The target is peptide methionine sulfoxide reductase MsrA from Alphaproteobacteria.

Target sequence: MKTLSSSFVGAVAGLSAGLFAFFSSGAGAHGQSSGIKTVADLETAVFAGGCFWCVEADFDKIDGVVETVSGYTGGRTDNPTYKTHSEEGHLEAVKVSFDAGEVSFEELVEYFFRNIDPTDAGGQFCDRGNSYTTAVFAQDSEQAEVARAQIDDIEASGVLDEPVVTKIREAAEFFRAEDYHQDYYLKQPAKYRFYRKACRRDARLDDIWGEDPSG

Starting binder: QESESEEGEDLREMARFFIDILSGEDDDPDDGFNEAQLRFIVGVLIELLKNSDDPELRKMAKELEELRKRQ

In silico complex, binder last:
């Protein structure tokens, strides 16, 4: 389940060279100090939600998300780049490393759906094409089940005018995008703010999900 | 005002970036935008600059329009 798709999670995983840095719930009585966690001790989620600058920025706001990596996944090749990935069938995606004790995958999936247009099969917002389509790349069967349940709940609610077309896909190799794409919203804040507003991402999300503080 | 200056400064900064890119004077080989994104963003930027109360921003809009025609 969680252990199938993550490097680990549990008391044993906290015994590395960072022994003082990690604390596992239920096993926290190891005498190991808790507090500092490494990426290797965290769970992984992979989401494709259009422009990975925006998806990265959105997930970085969540307490319990420790690291985000923008990249390419789901295509046919092993060396995708920003210029080649789309023709090779890869999607822009974000790999999210998170502390399951602070935020659950279910919460991440709910947040993900509220921050995409799940009815758009052709892209996301101003970004058109296959590489900007939406998917949850489930790292194990539990993640697939949670993502399916979220889609079912959304469709049962009647909040959307169209069916959910976001795919639940099997985990695939994740390829880190070029360094200049990482943390773009922090490195190039004026370009990022202008792009996000010009693309009308937030305005469209309000239309889709309602203008209630969704927000 | 500081807040109004920040919005105008952002537009001026964007205009400068895209003028440099389209004129070929930018040494940065990659600004992070693909071709479709660049075309879309420049179009939006031109409209915002054309409607600005700041005559320097309107002048930059005309410059961007001319550079776009050369593409």
């Amino acid at each position: 389940m969680k252990t199938l798709s993550s490097s680990f999670v549990g008391a044993v995983a906290g015994l590395s060279a960072g022994l003082f840095a990690f604390f596992s719930s239920g096993a926290g009585a190891h005498g190991q100090s808790s507090g500092i966690k490494t990426v290797a001790d965290l769970e992984t989620a992979v989401f494709a939600g259009g422009c990975f600058w925006c998806v990265e920025a959105d997930f970085d706001k969540i307490d319990g998300v420790v690291e985000t990596v923008s990249g390419y996944t789901g295509g046919r090749t092993d060396n995708p780049t920003y210029k080649t990935h789309s023709e090779e069938g890869h999607l822009e995606a974000v790999k999210v490393s998170f502390d399951a004790g602070e935020v659950s995958f279910e919460e991440l999936v709910e947040y993900f759906f509220r921050n995409i247009d799940p009815t758009d099969a052709g892209g996301q917002f101003c970004d058109r094409g296959n590489s900007y389509t939406t998917a949850v790349f489930a790292q194990d069967s539990e993640q697939a089940e949670v993502a399916r349940a979220q889609i079912d709940d959304i469709e049962a609610s009647g909040v959307l005018d169209e069916p959910v077309v976001t795919k639940i896909r099997e985990a695939a190799e994740f390829f880190r995008a070029e360094d200049y794409h990482q943390d773009y919203y922090l490195k190039q804040p004026a370009k990022y703010r202008f792009y996000r507003k010009a693309c009308r991402r937030d305005a469209r999300l309000d239309d889709i999900w309602g203008e209630d503080p969704s927000g | 005002q500081e807040s109004e200056s920040e919005e105008g400064e952002d537009l001026r900064e964007m205009a400068r970036f895209f003028i440099d890119i389209l004129s070929g004077e930018d040494d940065d080989p990659d600004d992070g935008f693909n071709e479709a994104q660049l075309r879309f963003i420049v179009g939006v930027l031109i409209e915002l600059l054309k409607n600005s109360d700041d005559p320097e921003l309107r002048k930059m809009a005309k410059e961007l329009e001319e550079l776009r025609k050369r593409q």

Every structure and binding outcome here is computed, not measured.

Problem: What does I41L do in the binder's second helix?

Solution: The variant ranks higher and becomes the parent sequence. Both side chains rest against the target's F194 and Y195, so leucine's different branching may simply fit those rings better. Elsewhere, binder D10 replaces M14 against target A190, and binder L48 leaves F194.

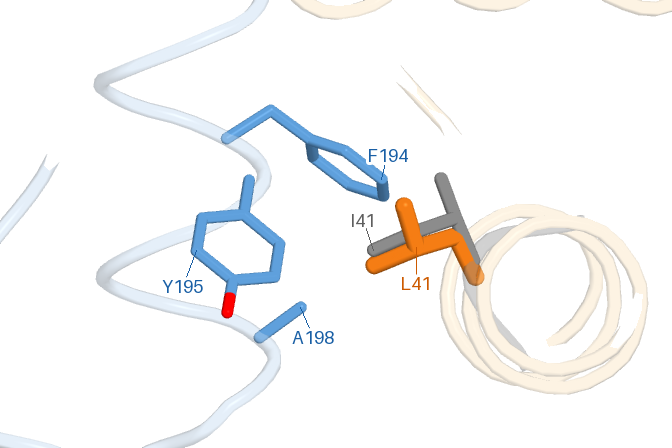
I41L beside target F194, Y195 and A198, with the old side chain gray, the new one orange and target residues blue. Each close-up shows one of several predicted models, with close polar atoms joined by dashes; only those that persist from model to model count as bonds in the text.

Problem: How does F40Y, one position earlier, fare?

Solution: It ranks about the same, so F40 stays. Tyrosine keeps the contacts with target C126 and A198 and adds a hydrogen bond to the A198 backbone. That bond may only repay the cost of taking the hydroxyl out of water.

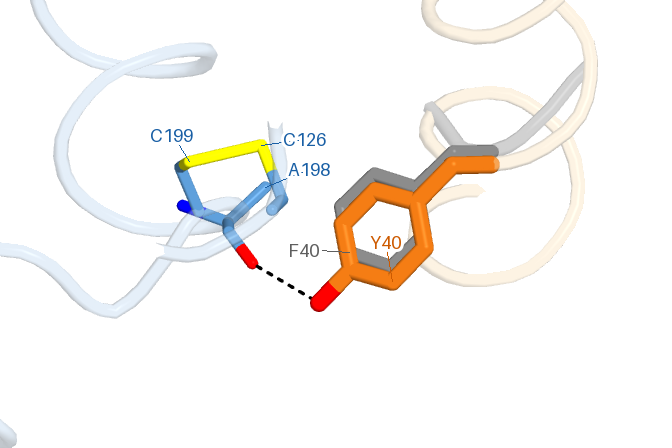
F40Y beside target C126, A198 and C199.

Problem: What about D31N in the binder's loop?

Solution: The ranking holds steady, and D31 remains. The residue's backbone hydrogen bond moves from target Y180 to Y184. A contact made through the backbone plausibly depends little on the side chain's charge.

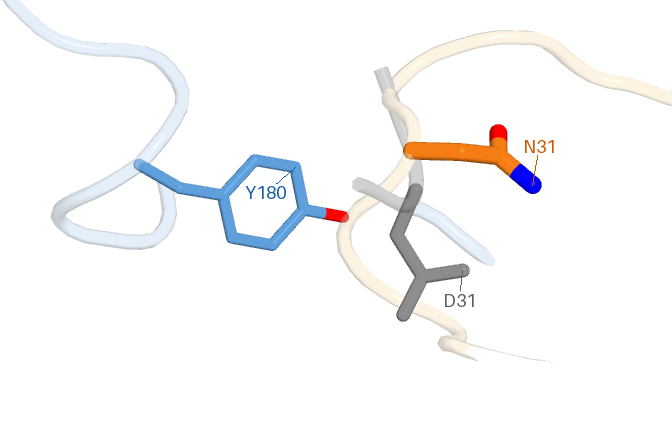
D31N near target Y180.

Problem: Back in the second helix, what follows from L41V?

Solution: This edit is expected to hurt and is dropped. Leucine spans target F194 and Y195, whereas the shorter valine reaches only F194, and binder F33 also loses target K191. Binder M14 and L48 regain their earlier contacts, apparently without making up the difference.

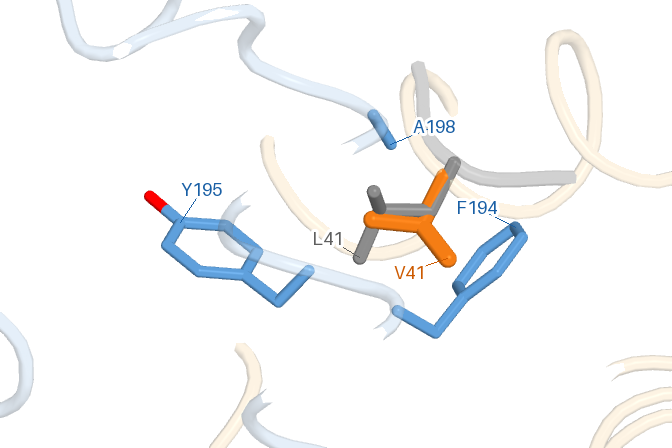
L41V with target F194, Y195 and A198.

Problem: What happens when D31N is paired with Q37R in the second helix?

Solution: The pair ranks level with the parent sequence and is not kept. Binder Q37 hydrogen-bonds to target Y82 and D127. Arginine instead forms a salt bridge with D127 and hydrogen bonds to target Y132 and Y195, while binder F33 loses Y195. Position 31 keeps its backbone bond, and the gains and losses may cancel.

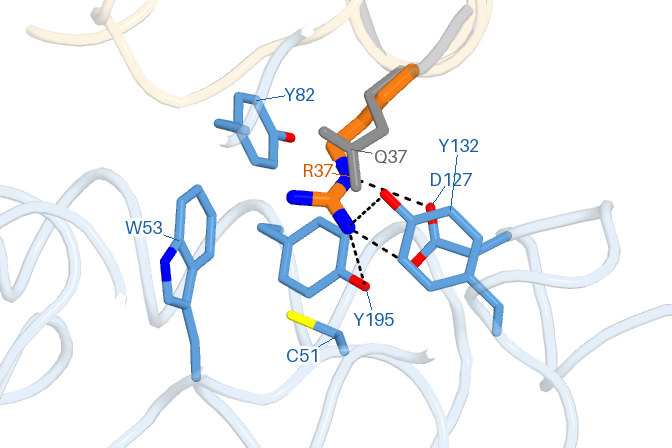
Q37R among target W53, Y82, D127, Y132 and Y195.

Problem: How does Q37E compare with the parent sequence?

Solution: It ranks far lower and is discarded. Glutamate has nearly glutamine's shape, but puts a negative charge beside target D127 and has no amide to donate a hydrogen bond. Both of Q37's bonds vanish, as does the one from binder N34 to target Y132. Repulsion and lost bonding probably both contribute.

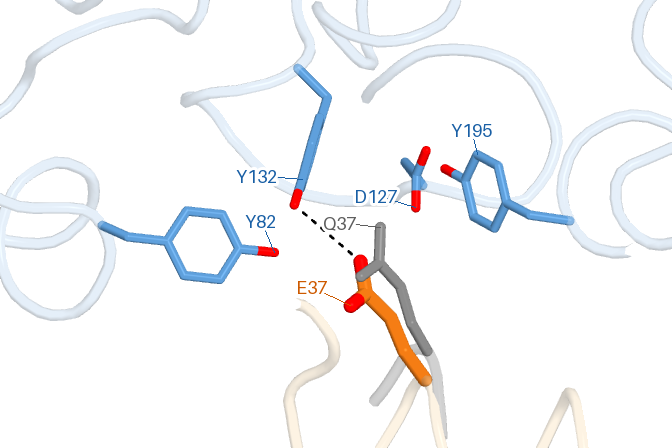
Q37E with target Y82, D127, Y132 and Y195.

Problem: What do F33W in the loop and L45V in the second helix do together?

Solution: They are expected to hurt badly, and neither is carried forward. Tryptophan still meets target W53, K191 and Y195, and valine still meets target F194, where binder L48 gains contact and L11 loses it. These similar contacts do not explain the drop, and neither edit can be singled out.

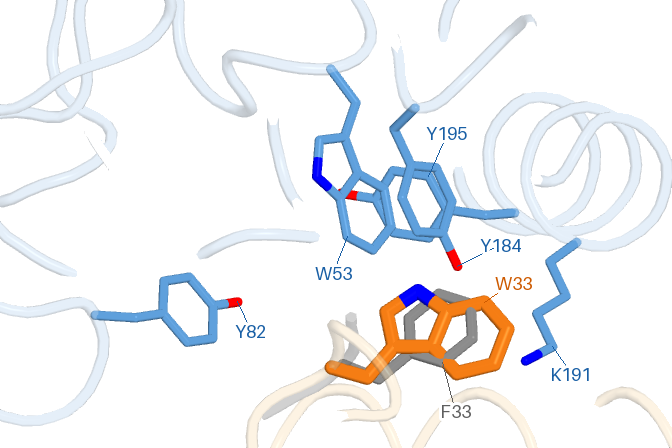
F33W among target W53, Y82, Y184, K191 and Y195.

Problem: Does D10Q, in the first helix, change anything?

Solution: The ranking hardly moves, so D10 stays. Glutamine gives up the salt bridge to target R193 and the contact with A190, and binder E6 and E7 lose salt bridges too. New packing by binder M14 and F18 may compensate, or these charge pairs may be worth little.

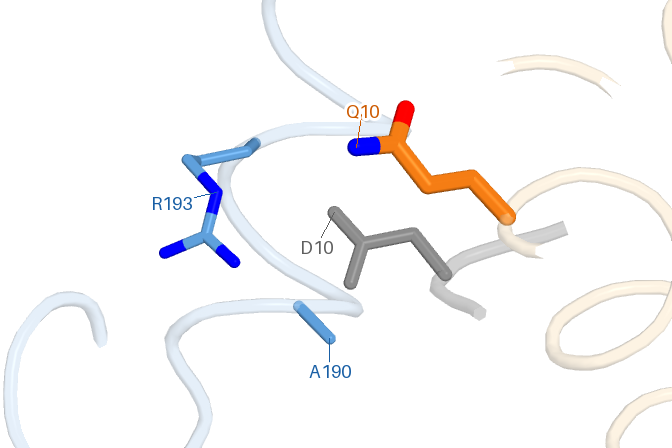
D10Q near target A190 and R193.

Problem: Where does the combination of F33Y and Q37E land?

Solution: Far lower than the parent sequence, which stands. Binder Y33 keeps target W53 and Y195 and hydrogen-bonds to the K191 backbone, while binder E37 again sits near the like charge of target D127. Q37E alone produces a large drop, so this says little about F33Y.

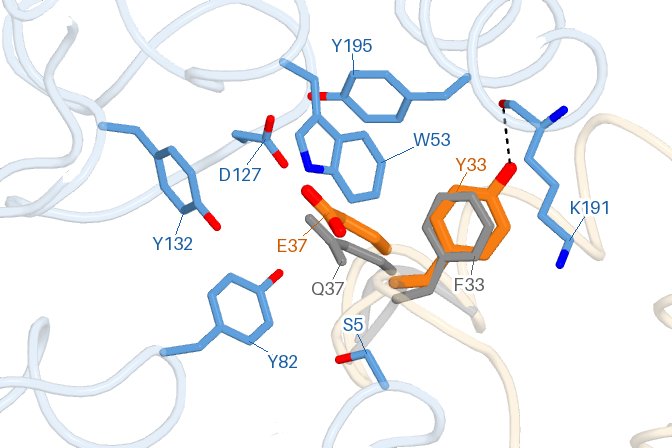
F33Y and Q37E near target W53, Y82, D127, K191 and Y195, with the old binder overlaid on the new pose.

Problem: What is the effect of Q37W?

Solution: This variant also ranks far lower and is set aside. Tryptophan leans on target Y195, but the hydrogen bonds to target Y82 and D127 disappear, along with binder N34's bond to target Y132. Since no negative charge is added, losing this polar network seems costly in itself, though bulk may also matter.

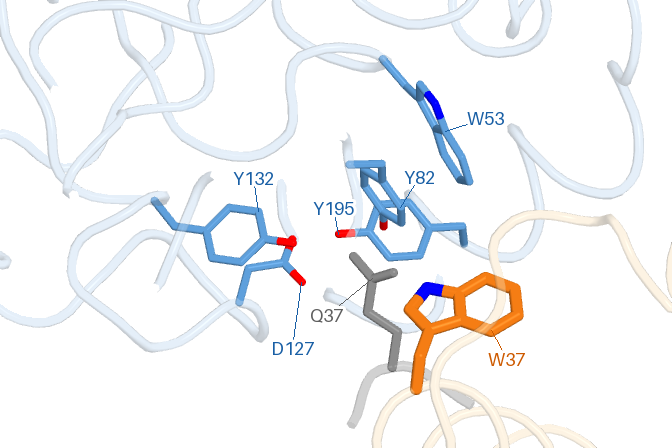
Q37W among target W53, Y82, D127, Y132 and Y195.

Problem: What comes of E2Y, near the binder's N-terminus?

Solution: No real change in rank, and the edit is not adopted. Neither residue holds a lasting contact with the target, so the ring seems to have nothing to settle against.

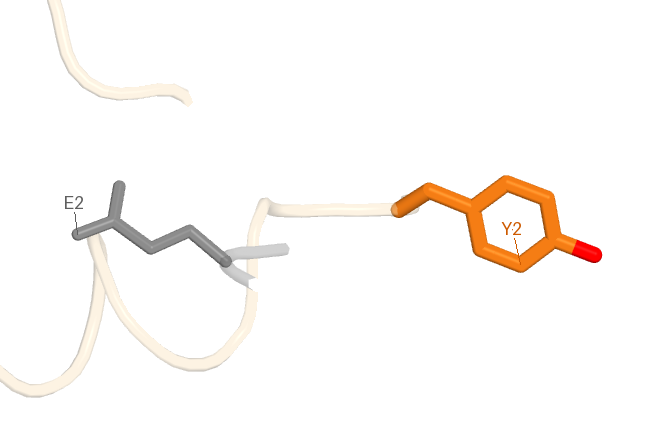
E2Y with the old binder overlaid on the new pose and no target residue close enough to draw.

Problem: How do L11Q in the first helix and L45A in the second perform?

Solution: The result is roughly a tie, leaving the parent sequence unchanged. Both leucines lie against target F194; glutamine lets go, and alanine only grazes it. Binder F18 and L48 pick up contact with that ring, which may cover the loss. This tolerance hints that F33W drives the earlier drop with L45V, without proving it.

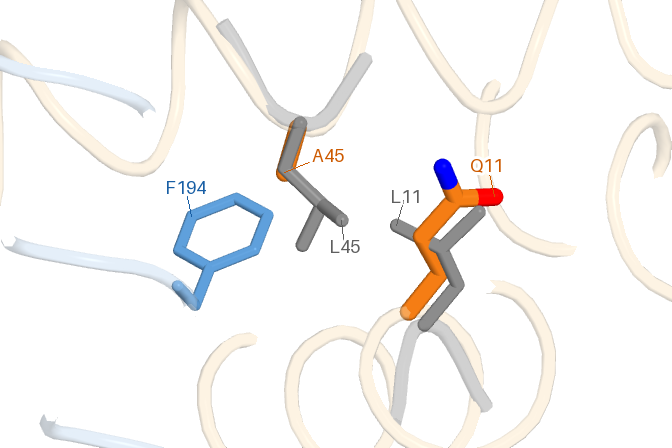
L45A and L11Q around target F194.

Problem: What about E2Q together with R68K in the third helix?

Solution: The pair ranks higher, and both edits join I41L in the parent sequence. Binder Q2 just brushes target R193 and K197, while position 68 has no stable contact before or after. Such faint contacts do not account for the gain, and neither edit can claim it alone.

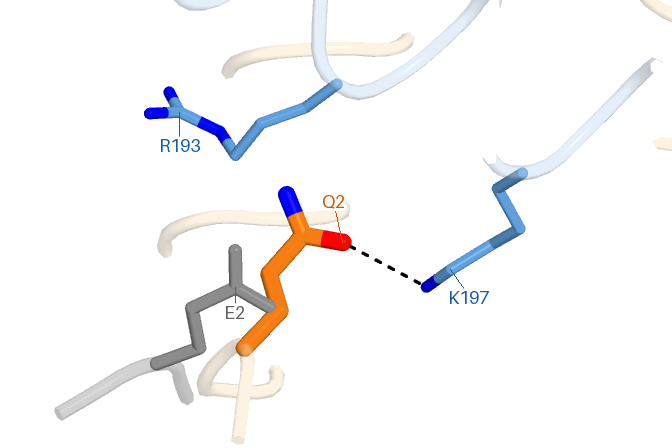
E2Q near target R193 and K197.

Problem: How does F40Y behave in this new parent sequence?

Solution: Again it is neutral and is left out. Tyrosine bonds to the backbone of target A198 and keeps C126, but lacks phenylalanine's contact with target C199. An extra hydrogen bond need not improve predicted binding.

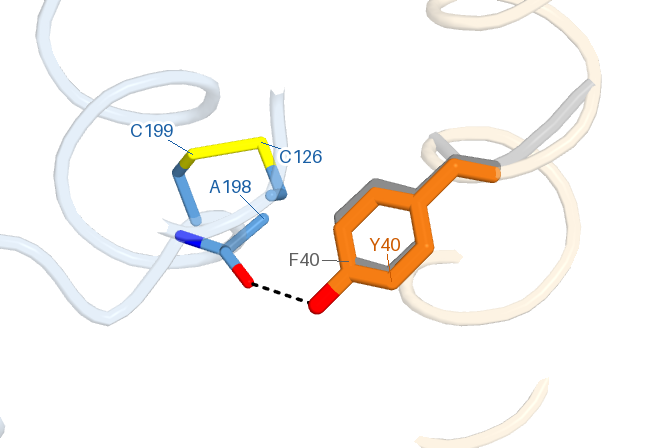
F40Y with target C126, A198 and C199.

Problem: And if L11Q accompanies F40Y?

Solution: The variant ranks about the same, so neither edit is retained. Y40 makes the same trade as before, and binder positions 11 and 44 both lose target F194. With L11Q tolerated in two pairings, that leucine looks dispensable.

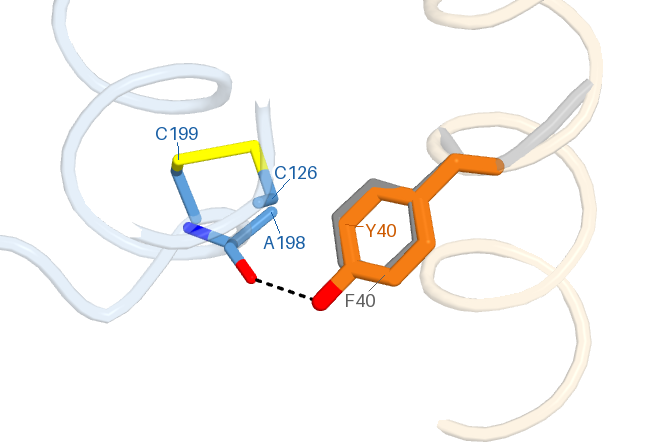
F40Y alongside target C126, A198 and C199.

Problem: What does E66A do in the third helix?

Solution: It is expected neither to help nor to hurt, and E66 stays. Alanine generally suits helices, but neither side chain engages the target here, which probably explains the indifference.

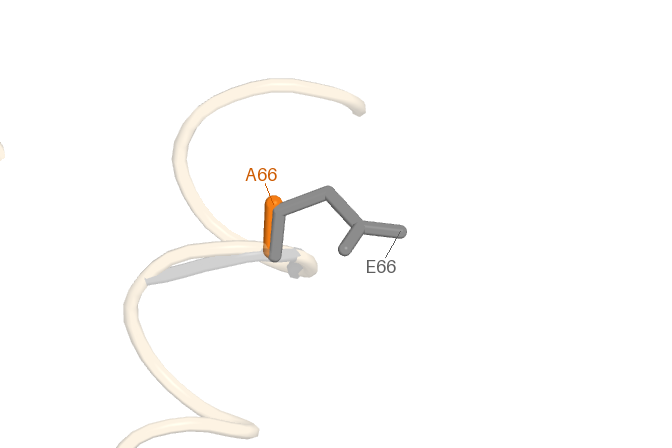
E66A, with no target residue near enough to show.

Problem: How does the loop respond to D30E?

Solution: The rank is essentially unchanged, and D30 remains. The longer glutamate turns a glancing touch on target Y180 into fuller packing, apparently too small a gain to matter.

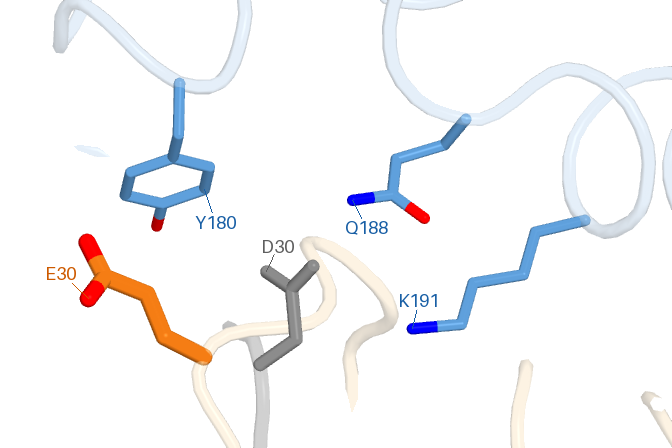
D30E near target Y180, Q188 and K191.

The best design carries E2Q, I41L and R68K. It ranks far higher than the starting binder, and its interface is predicted with confidence.

Final binder: QQSESEEGEDLREMARFFIDILSGEDDDPDDGFNEAQLRFLVGVLIELLKNSDDPELRKMAKELEELKKRQ

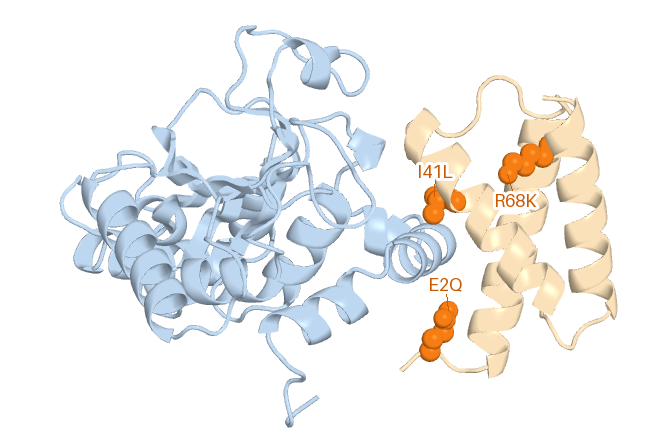
The final complex, with the target pale blue, the binder pale orange and the side chains changed by E2Q, I41L and R68K as orange spheres.

The predictions favor a binder that combines hydrophobic packing with a small polar network. Binder position 41 does best with leucine, spanning target F194 and Y195; isoleucine and valine both rank lower. Binder M14, V44 and L45 also surround F194, though some contacts there appear replaceable. Either phenylalanine or tyrosine serves at position 40 against target C126 and A198. Phenylalanine is the safest choice at position 33, against target W53, K191 and Y195, although its replacements are only tested alongside other edits.

At binder position 37, the predictions favor a hydrogen-bond donor facing target D127: glutamine, with arginine apparently tolerated. Avoid glutamate and tryptophan there, both of which also disrupt the bond from binder N34 to target Y132. E2Q and R68K are favored as a pair for unclear reasons, while the edits tried at binder positions 10, 30, 31 and 66 leave predicted binding about the same.